# Mutating a minibinder against a pyridoxamine 5'-phosphate oxidase domain protein

The target was a pyridoxamine 5'-phosphate oxidase N-terminal domain-containing protein from Alphaproteobacteria: MTNEQTSGPRINQAIRTDIDNSVLCWLATVDEDGVPNVTPKEIFASHGDDHIVIADIASSNSVRNIRTHPKVCVSFVDVFRQRGFKIVGTAYVLAPEEGDFTTLGQDLMRMAGKDFPIRNIIAVRIERVSRIWAPSYSLFPDRSEAERMQAAYDTYRVRPLD

The starting design was a 75-residue minibinder: GMEERLLEERVLEDIRVELLRIEDEYGVVYVIIVTYADGSQTIRVFDDADEEEMRELFEAVVERVARQLAEEAAS

A model of the two together, with the target as the first chain:
Amino acid sequence: MTNEQTSGPRINQAIRTDIDNSVLCWLATVDEDGVPNVTPKEIFASHGDDHIVIADIASSNSVRNIRTHPKVCVSFVDVFRQRGFKIVGTAYVLAPEEGDFTTLGQDLMRMAGKDFPIRNIIAVRIERVSRIWAPSYSLFPDRSEAERMQAAYDTYRVRPLD
Amino acid sequence: GMEERLLEERVLEDIRVELLRIEDEYGVVYVIIVTYADGSQTIRVFDDADEEEMRELFEAVVERVARQLAEEAAS
Repeated sequence: MTNEQTSGPRINQAIRTDIDNSVLCWLATVDEDGVPNVTPKEIFASHGDDHIVIADIASSNSVRNIRTHPKVCVSFVDVFRQRGFKIVGTAYVLAPEEGDFTTLGQDLMRMAGKDFPIRNIIAVRIERVSRIWAPSYSLFPDRSEAERMQAAYDTYRVRPLD
Repeated sequence: GMEERLLEERVLEDIRVELLRIEDEYGVVYVIIVTYADGSQTIRVFDDADEEEMRELFEAVVERVARQLAEEAAS
């Protein structure tokens, strides 16, 4: 089994690549009764080497959960490369008037576009990182990335645009 | 079956902003659709907010569109 393991709370290039190639992340929070919520978030990025940042355009359920219980999990997968990461961390919520909002949110604001305001930034300080990937990475480690992507294209009956 | 309900609509010049509530046997999601003058659309789906928050977001989107139109007219 080939797992990429990070030492301590650092985002390396493998993580950045999988973030950039993932359409969604999935943000897991728990409410005050311990009931989990898992919701897709389209606008997310790394910041520095120790944060994942997520745009709160309309995410009051997740924000409420974080304010009560700030431990969260963020997962994302590059569907065509069939790999990604699961990140456990502590989340906090930054409002627009807080000084770090612009610094942590500038990539998110660009991604959201001009018509949709970001209400808050959900900032996740990473604590633990785990690799997620298809079993073929372990069973057939010699396959090239191009071969893995072609298999996914065939499965989904699609092809890349020019 | 699925029930779609238009909650709010605003037309600003040739741009339309709509807030929809979609309910089926599996629950409720909200959708905001911005339709631009050339007919292109931005569509965003929300599963992590209640109706009050979605009405607030709708107004904020309308305000952003209005501001952008005012800036274009001034240039």

All structures and binding effects here were computed rather than measured.

The site had a polar side, including target N37, T39, K41 and S59 to S62, and a more hydrophobic stretch around I57, A58, F116 and P117, bordered by K114, D115 and R119. The binder met it with two strands, a loop spanning D47 to D50, and a helix.

## Trial 1: E53K

E53K was predicted to make a much poorer binder than the starting design. From the binder's helix, E53 had formed a salt bridge with target R119 and hydrogen bonds with S59 and S60. The variant had no reliable pose, though repulsion between lysine and R119 was a plausible cause. The starting design stayed.

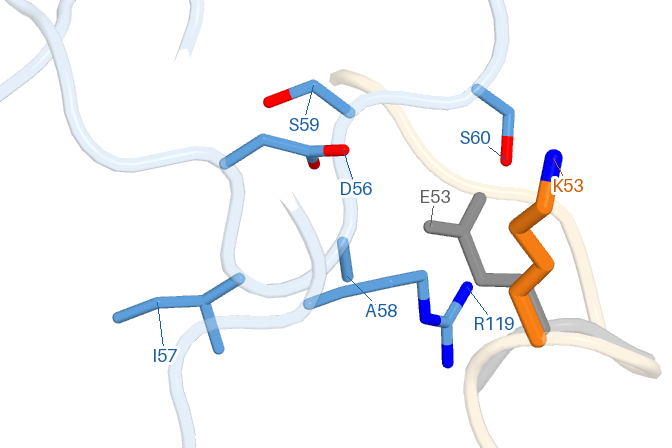
E53K near target D56, S59, S60 and R119, with the old side chain gray, the new one orange and target residues blue. Dashes in these pictures mark polar contacts in a single prediction; the discussion ignores those that don't recur across predictions.

## Trial 2: F46E+E56L

F46E+E56L was likely to be highly detrimental to binding. Binder strand residue F46 had rested against target I57, A58 and F116, while glutamate reached only A58. On the helix, leucine gave up E56's salt bridge to target R119. Either loss could have mattered, and the pair was dropped.

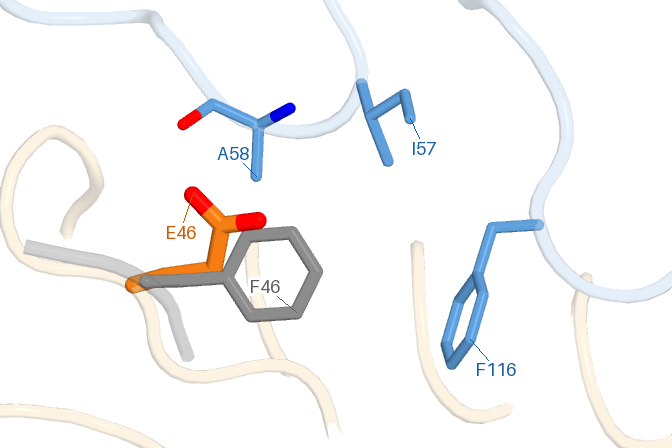
F46E beside target I57, A58 and F116.

## Trial 3: Q68N

Q68N increased the binder's predicted affinity. This helix glutamine had simply leaned on target K114. The shorter asparagine kept that contact and added hydrogen bonds to the K114 backbone and to D115, suggesting its amide was better placed for this loop. Binder T42 also gained contact with target F116, while binder F46 and A60 lost touch with F116 and P117, respectively. This became the best design so far.

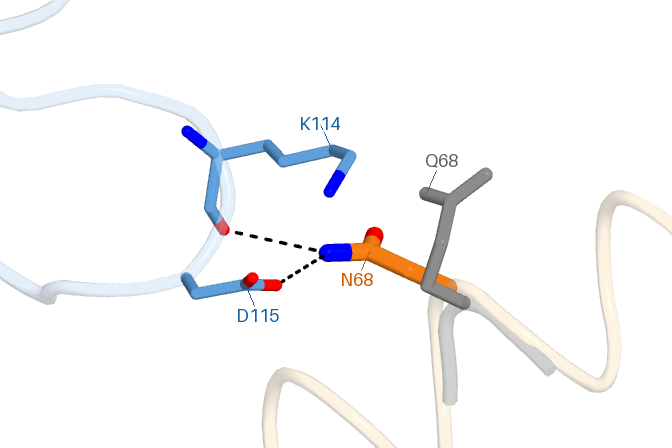
Q68N beside target K114 and D115.

## Trial 4: I15V

For I15V, expected binding was on par with the best design so far. Neither side chain at this binder strand position made lasting contact with the target, which probably explained why removing a methyl group mattered little. I15 was retained.

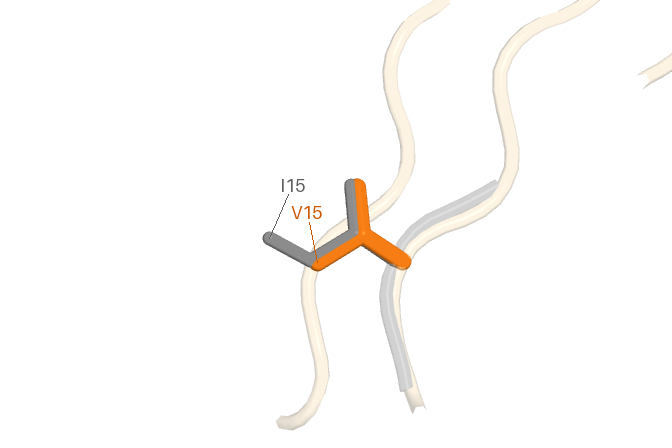
I15V, with no target residue close enough to draw.

## Trial 5: E53L

E53L was predicted to leave a poorer binder than the best design so far. Leucine still lay against target A58, S60 and R119, but could not supply glutamate's hydrogen bonds or salt bridge. Binder E56 also lost its bridge to R119. Filling the space apparently could not replace the polar interactions, and E53 stayed.

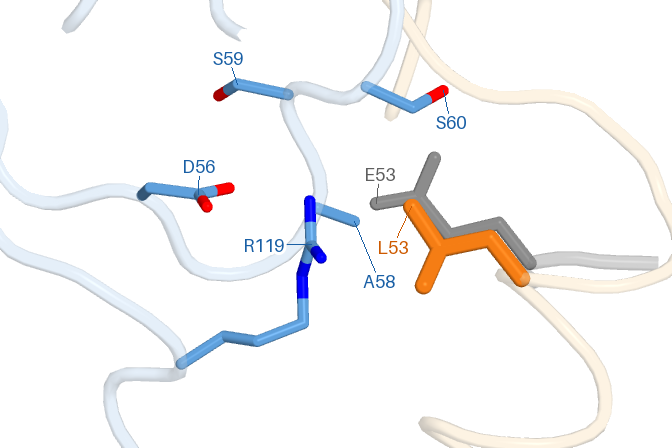
E53L near target A58, S59, S60 and R119.

## Trial 6: D48Y

D48Y was likely to harm binding severely, and was rejected. In the binder's loop, D48 had formed a salt bridge with target K41, hydrogen bonds with N37 and S62, and backbone hydrogen bonds with S60 and N61. Tyrosine kept only contact with T39. A bulky, neutral ring seemed ill suited to a pocket rich in hydrogen-bond donors.

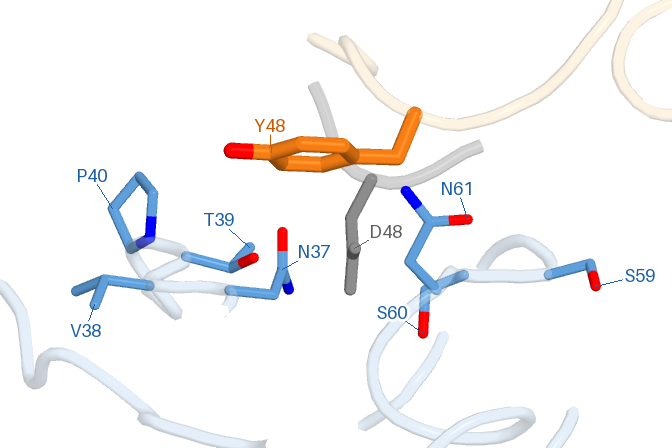
D48Y near target N37, T39, S59, S60 and N61.

## Trial 7: F46I+D50T

F46I+D50T sharply decreased predicted affinity. Isoleucine at binder position 46 touched target A58 but no longer I57. In the loop, D50 had only grazed target S60, and threonine made no lasting contact. Nearby, binder D48 lost its hold on target N37 and T39. The two mutations' effects could not be separated, and neither was kept.

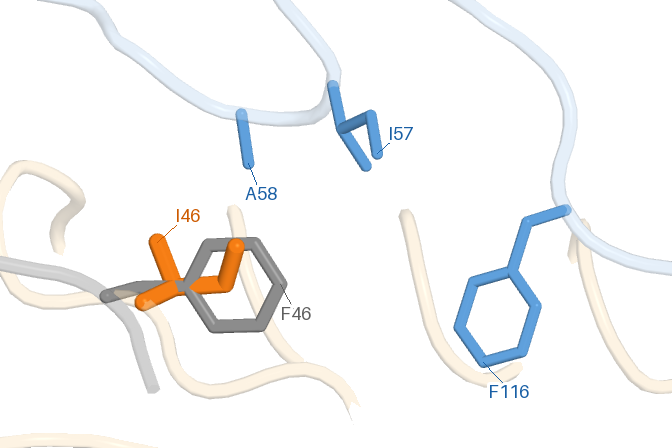
F46I beside target I57, A58 and F116.

## Trial 8: Y36K+E71A

With Y36K+E71A, expected binding was about level with the best design so far. Binder strand residue Y36 lost its hydrogen bond to target D115, and the new lysine sat near the like-charged K114. Helix position 71 stayed clear of the target. A new salt bridge from binder E72 to K114 may have compensated, although binder R44 lost its bridge to target E42. The pair was not adopted.

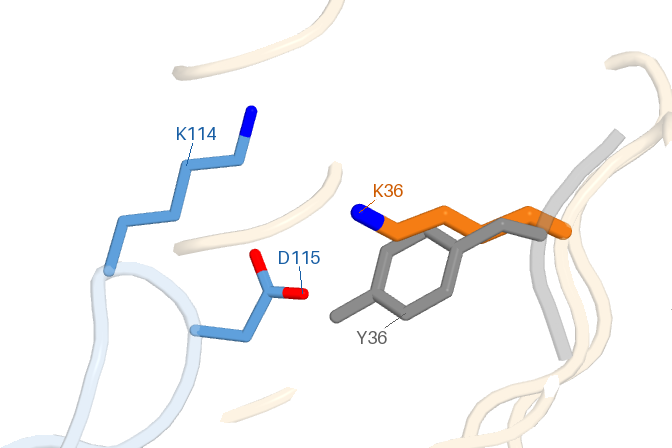
Y36K beside target K114 and D115.

## Trial 9: D48L+E53H

D48L+E53H was predicted to produce a far poorer binder, and was discarded. It removed the binder carboxylates that had paired with target K41 and R119. No dependable pose emerged, so new contacts could not be read, but losing both charged partners was a reasonable explanation.

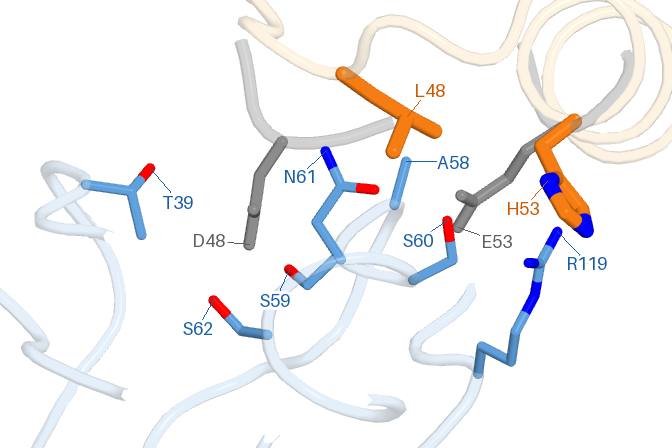
D48L+E53H laid onto the earlier design's pose, near target T39, S59 to S62 and R119.

## Trial 10: R67A

R67A was likely neutral for binding. Neither arginine nor alanine at this binder helix position steadily touched the target. Binder Y36 lost its packing against target D115, apparently at little cost. R67 stayed.

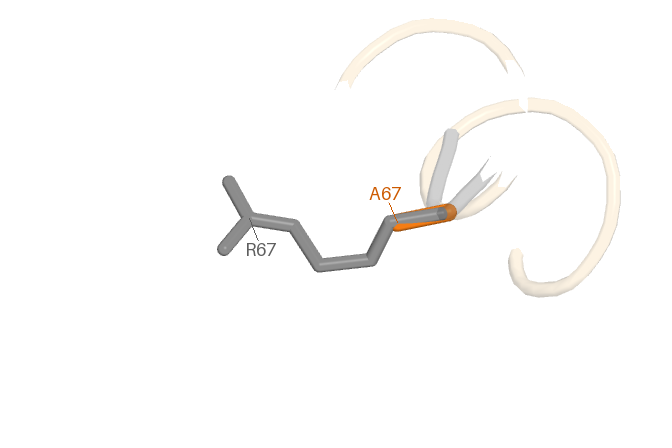
R67A, with no target residue within drawing range.

## Trial 11: E53P+E56R

E53P+E56R greatly reduced predicted affinity. Proline at binder position 53 kept only a contact with target S60, and prolines can also strain helices. Arginine at binder position 56 replaced a salt bridge to target R119 with a like charge. R119 was left without either acidic partner, a plausible reason for the result, and the pair was dropped.

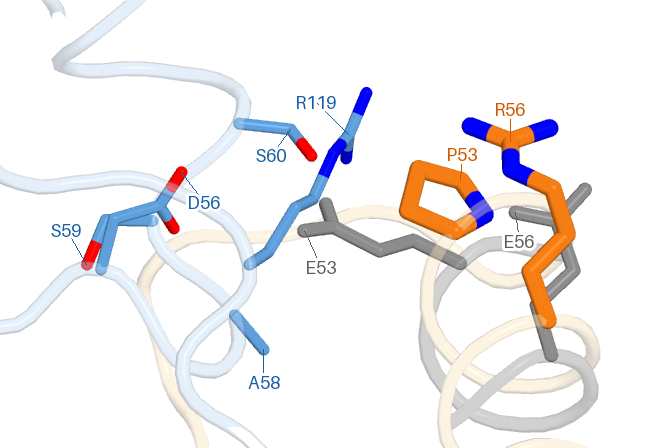
E53P+E56R near target D56, A58, S59, S60 and R119.

## Trial 12: D48N

For D48N, expected binding was far weaker than for the best design so far. Asparagine has nearly aspartate's shape, and it still hydrogen-bonded to target S60, N61 and S62. However, the K41 salt bridge and N37 hydrogen bond disappeared. Such a small chemical change pointed to a need for the negative charge, and binder D48 stayed.

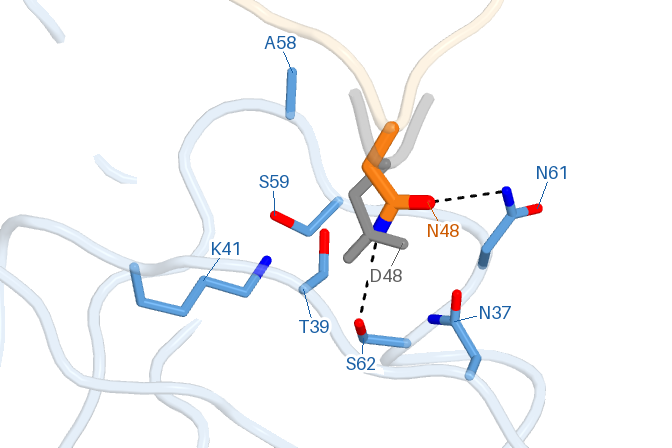
D48N among target N37, T39, K41, N61 and S62.

## Trial 13: D48S

D48S was also predicted to give a much poorer binder. Serine only brushed target T39 and S59, and the neighboring binder D47 lost its hydrogen bond to T39. Short and uncharged, serine seemed unable to span the pocket as aspartate had. It was not kept.

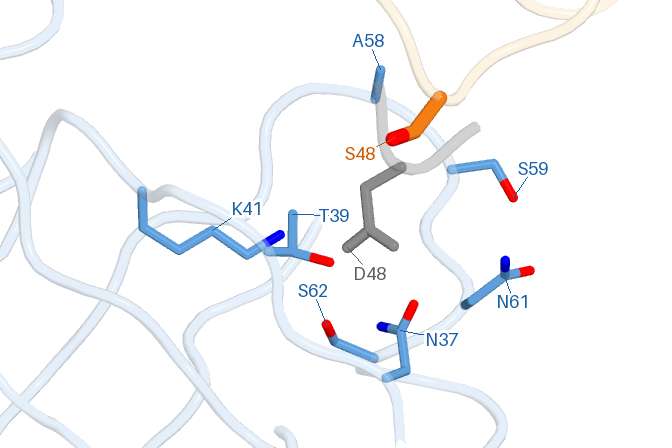
D48S among target N37, T39, K41, S59 and S62.

## Trial 14: F46W+R64H

F46W+R64H was likely to be very damaging to binding. Tryptophan kept the binder's contacts with target I57 and A58 and added F116, but binder V34 lost F116 and binder R44 lost its hydrogen bond to the target's A112 backbone. On the helix, histidine kept R64's contact with target D115 but not P117. The larger ring may have displaced its neighbors, though neither mutation was tested alone. Both were dropped.

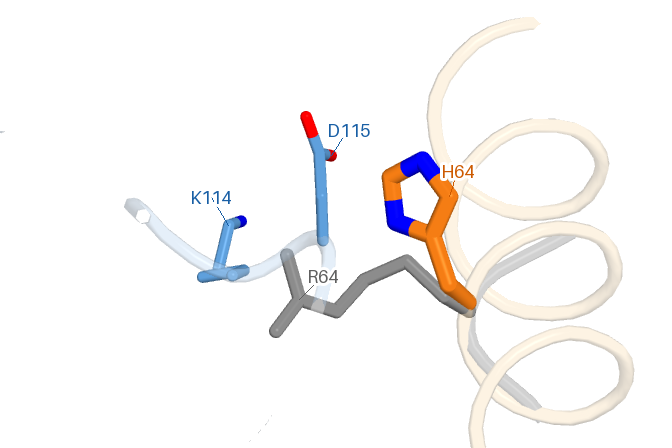
R64H near target K114 and D115, with the old binder laid onto the new pose.

## Trial 15: D48F

D48F steeply lowered predicted affinity and was rejected. Like tyrosine, phenylalanine touched only target T39, giving up aspartate's salt bridge and hydrogen bonds. Binder D47 again lost its hydrogen bond to T39. With or without a hydroxyl, an aromatic ring appeared to be a poor fit.

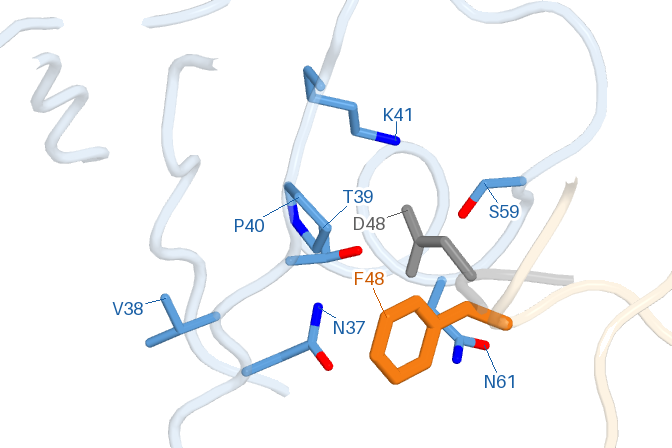
D48F near target N37, T39, K41, S59 and N61.

## Trial 16: D50P+R64N

For D50P+R64N, expected binding was stronger than for the best design so far. Proline in the binder's loop only skimmed target S60 and N61, but may have stiffened the loop carrying D48. On the helix, asparagine traded R64's contact with target P117 for a hydrogen bond to the D115 backbone. The predicted gain came despite binder E56 losing its salt bridge to target R119, and could not be assigned to either mutation alone. Both were carried forward alongside Q68N.

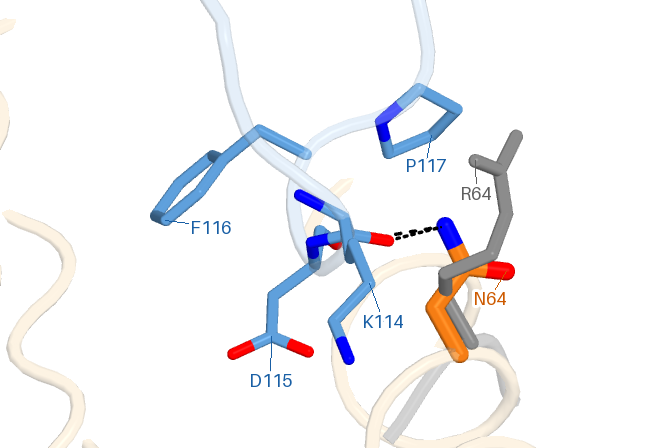
R64N beside target K114, D115, F116 and P117.

## Trial 17: D48E+L57M

D48E+L57M was predicted to leave a far poorer binder than the best design so far. Glutamate kept most of binder D48's interactions, including the bridge to target K41, and methionine touched target I57 and P117 just as the helix leucine had. These contacts explained little. Binder E53 did lose hold of target A58 and S59, so a longer side chain may have shifted the fit, but either mutation could have been responsible. Neither was kept.

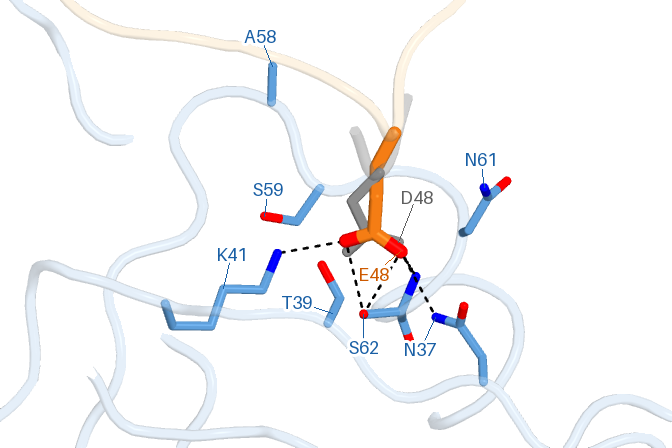
D48E among target N37, T39, K41, S59 and S62.

## Trial 18: E53H

E53H was likely to be strongly detrimental to binding. Histidine kept a hydrogen bond to the target's S59 backbone but lost the R119 salt bridge and the S60 contacts. Binder D48 also lost its backbone hydrogen bond to S60. A mostly neutral ring seemed a poor substitute for the carboxylate, and E53 stayed.

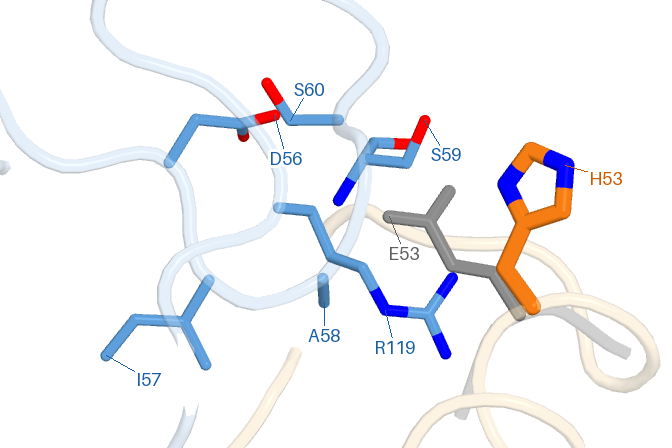
E53H near target D56, S59, S60 and R119.

## Trial 19: D48N+E56W

D48N+E56W greatly decreased predicted affinity, and the variant had no trustworthy pose. Binder E56 had by then only grazed target R119. D48N alone had already caused a large predicted loss in an earlier design, so this trial said little about tryptophan. The pair was discarded.

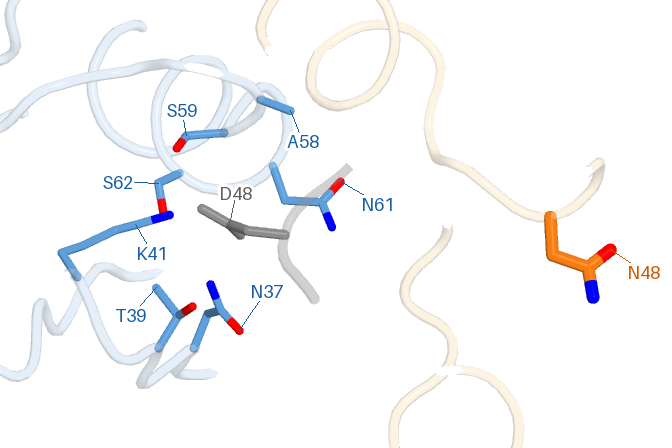
D48N near target N37, T39, K41 and S62, with the variant laid onto the earlier design's pose.

## The final design

The best design overall was D50P+R64N+Q68N, which had a confidently modelled interface and was predicted to bind better than the starting design.

Its sequence was: GMEERLLEERVLEDIRVELLRIEDEYGVVYVIIVTYADGSQTIRVFDDAPEEEMRELFEAVVENVARNLAEEAAS

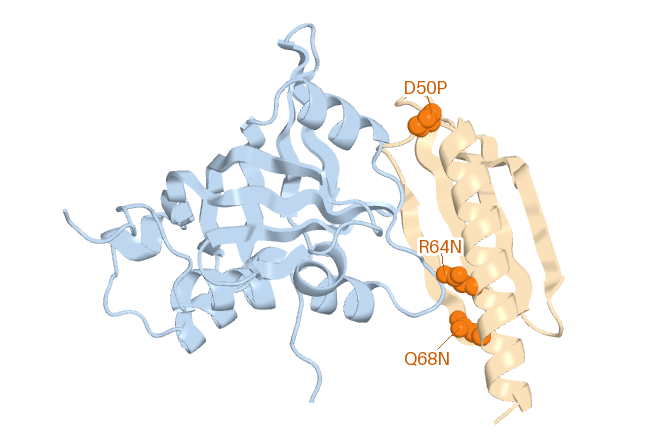
The whole final complex, with the target pale blue, the binder pale orange and side chains that differ from the start as orange spheres.

## What this target wants from a binder

The predictions favored two well-placed carboxylates on the binder: D48, facing target K41, N37 and S59 to S62, and E53, facing target R119, S59 and S60. Every variant that replaced either fared worse. Aromatic, small or neutral side chains at position 48 were strongly disfavored, and even glutamate lost when paired with L57M. At position 53, leucine cost less than lysine or histidine, but still fell short.

The hydrophobic stretch was covered by binder I32, V34, T42, R44 and V61 on target F116, binder F46 on target I57 and A58, and binder L57 on target I57 and P117. Phenylalanine remained the safest choice at position 46, although its replacements were only tested in pairs.

Beside target K114 and D115, the predictions favored short amides that could hydrogen-bond to the loop: binder N68 on its own evidence, and N64 together with P50. Binder positions 15 and 67 tolerated the changes tried, as did 36 and 71 together. Above all, the predictions favored preserving the two acidic anchors and keeping positive charge away from target R119.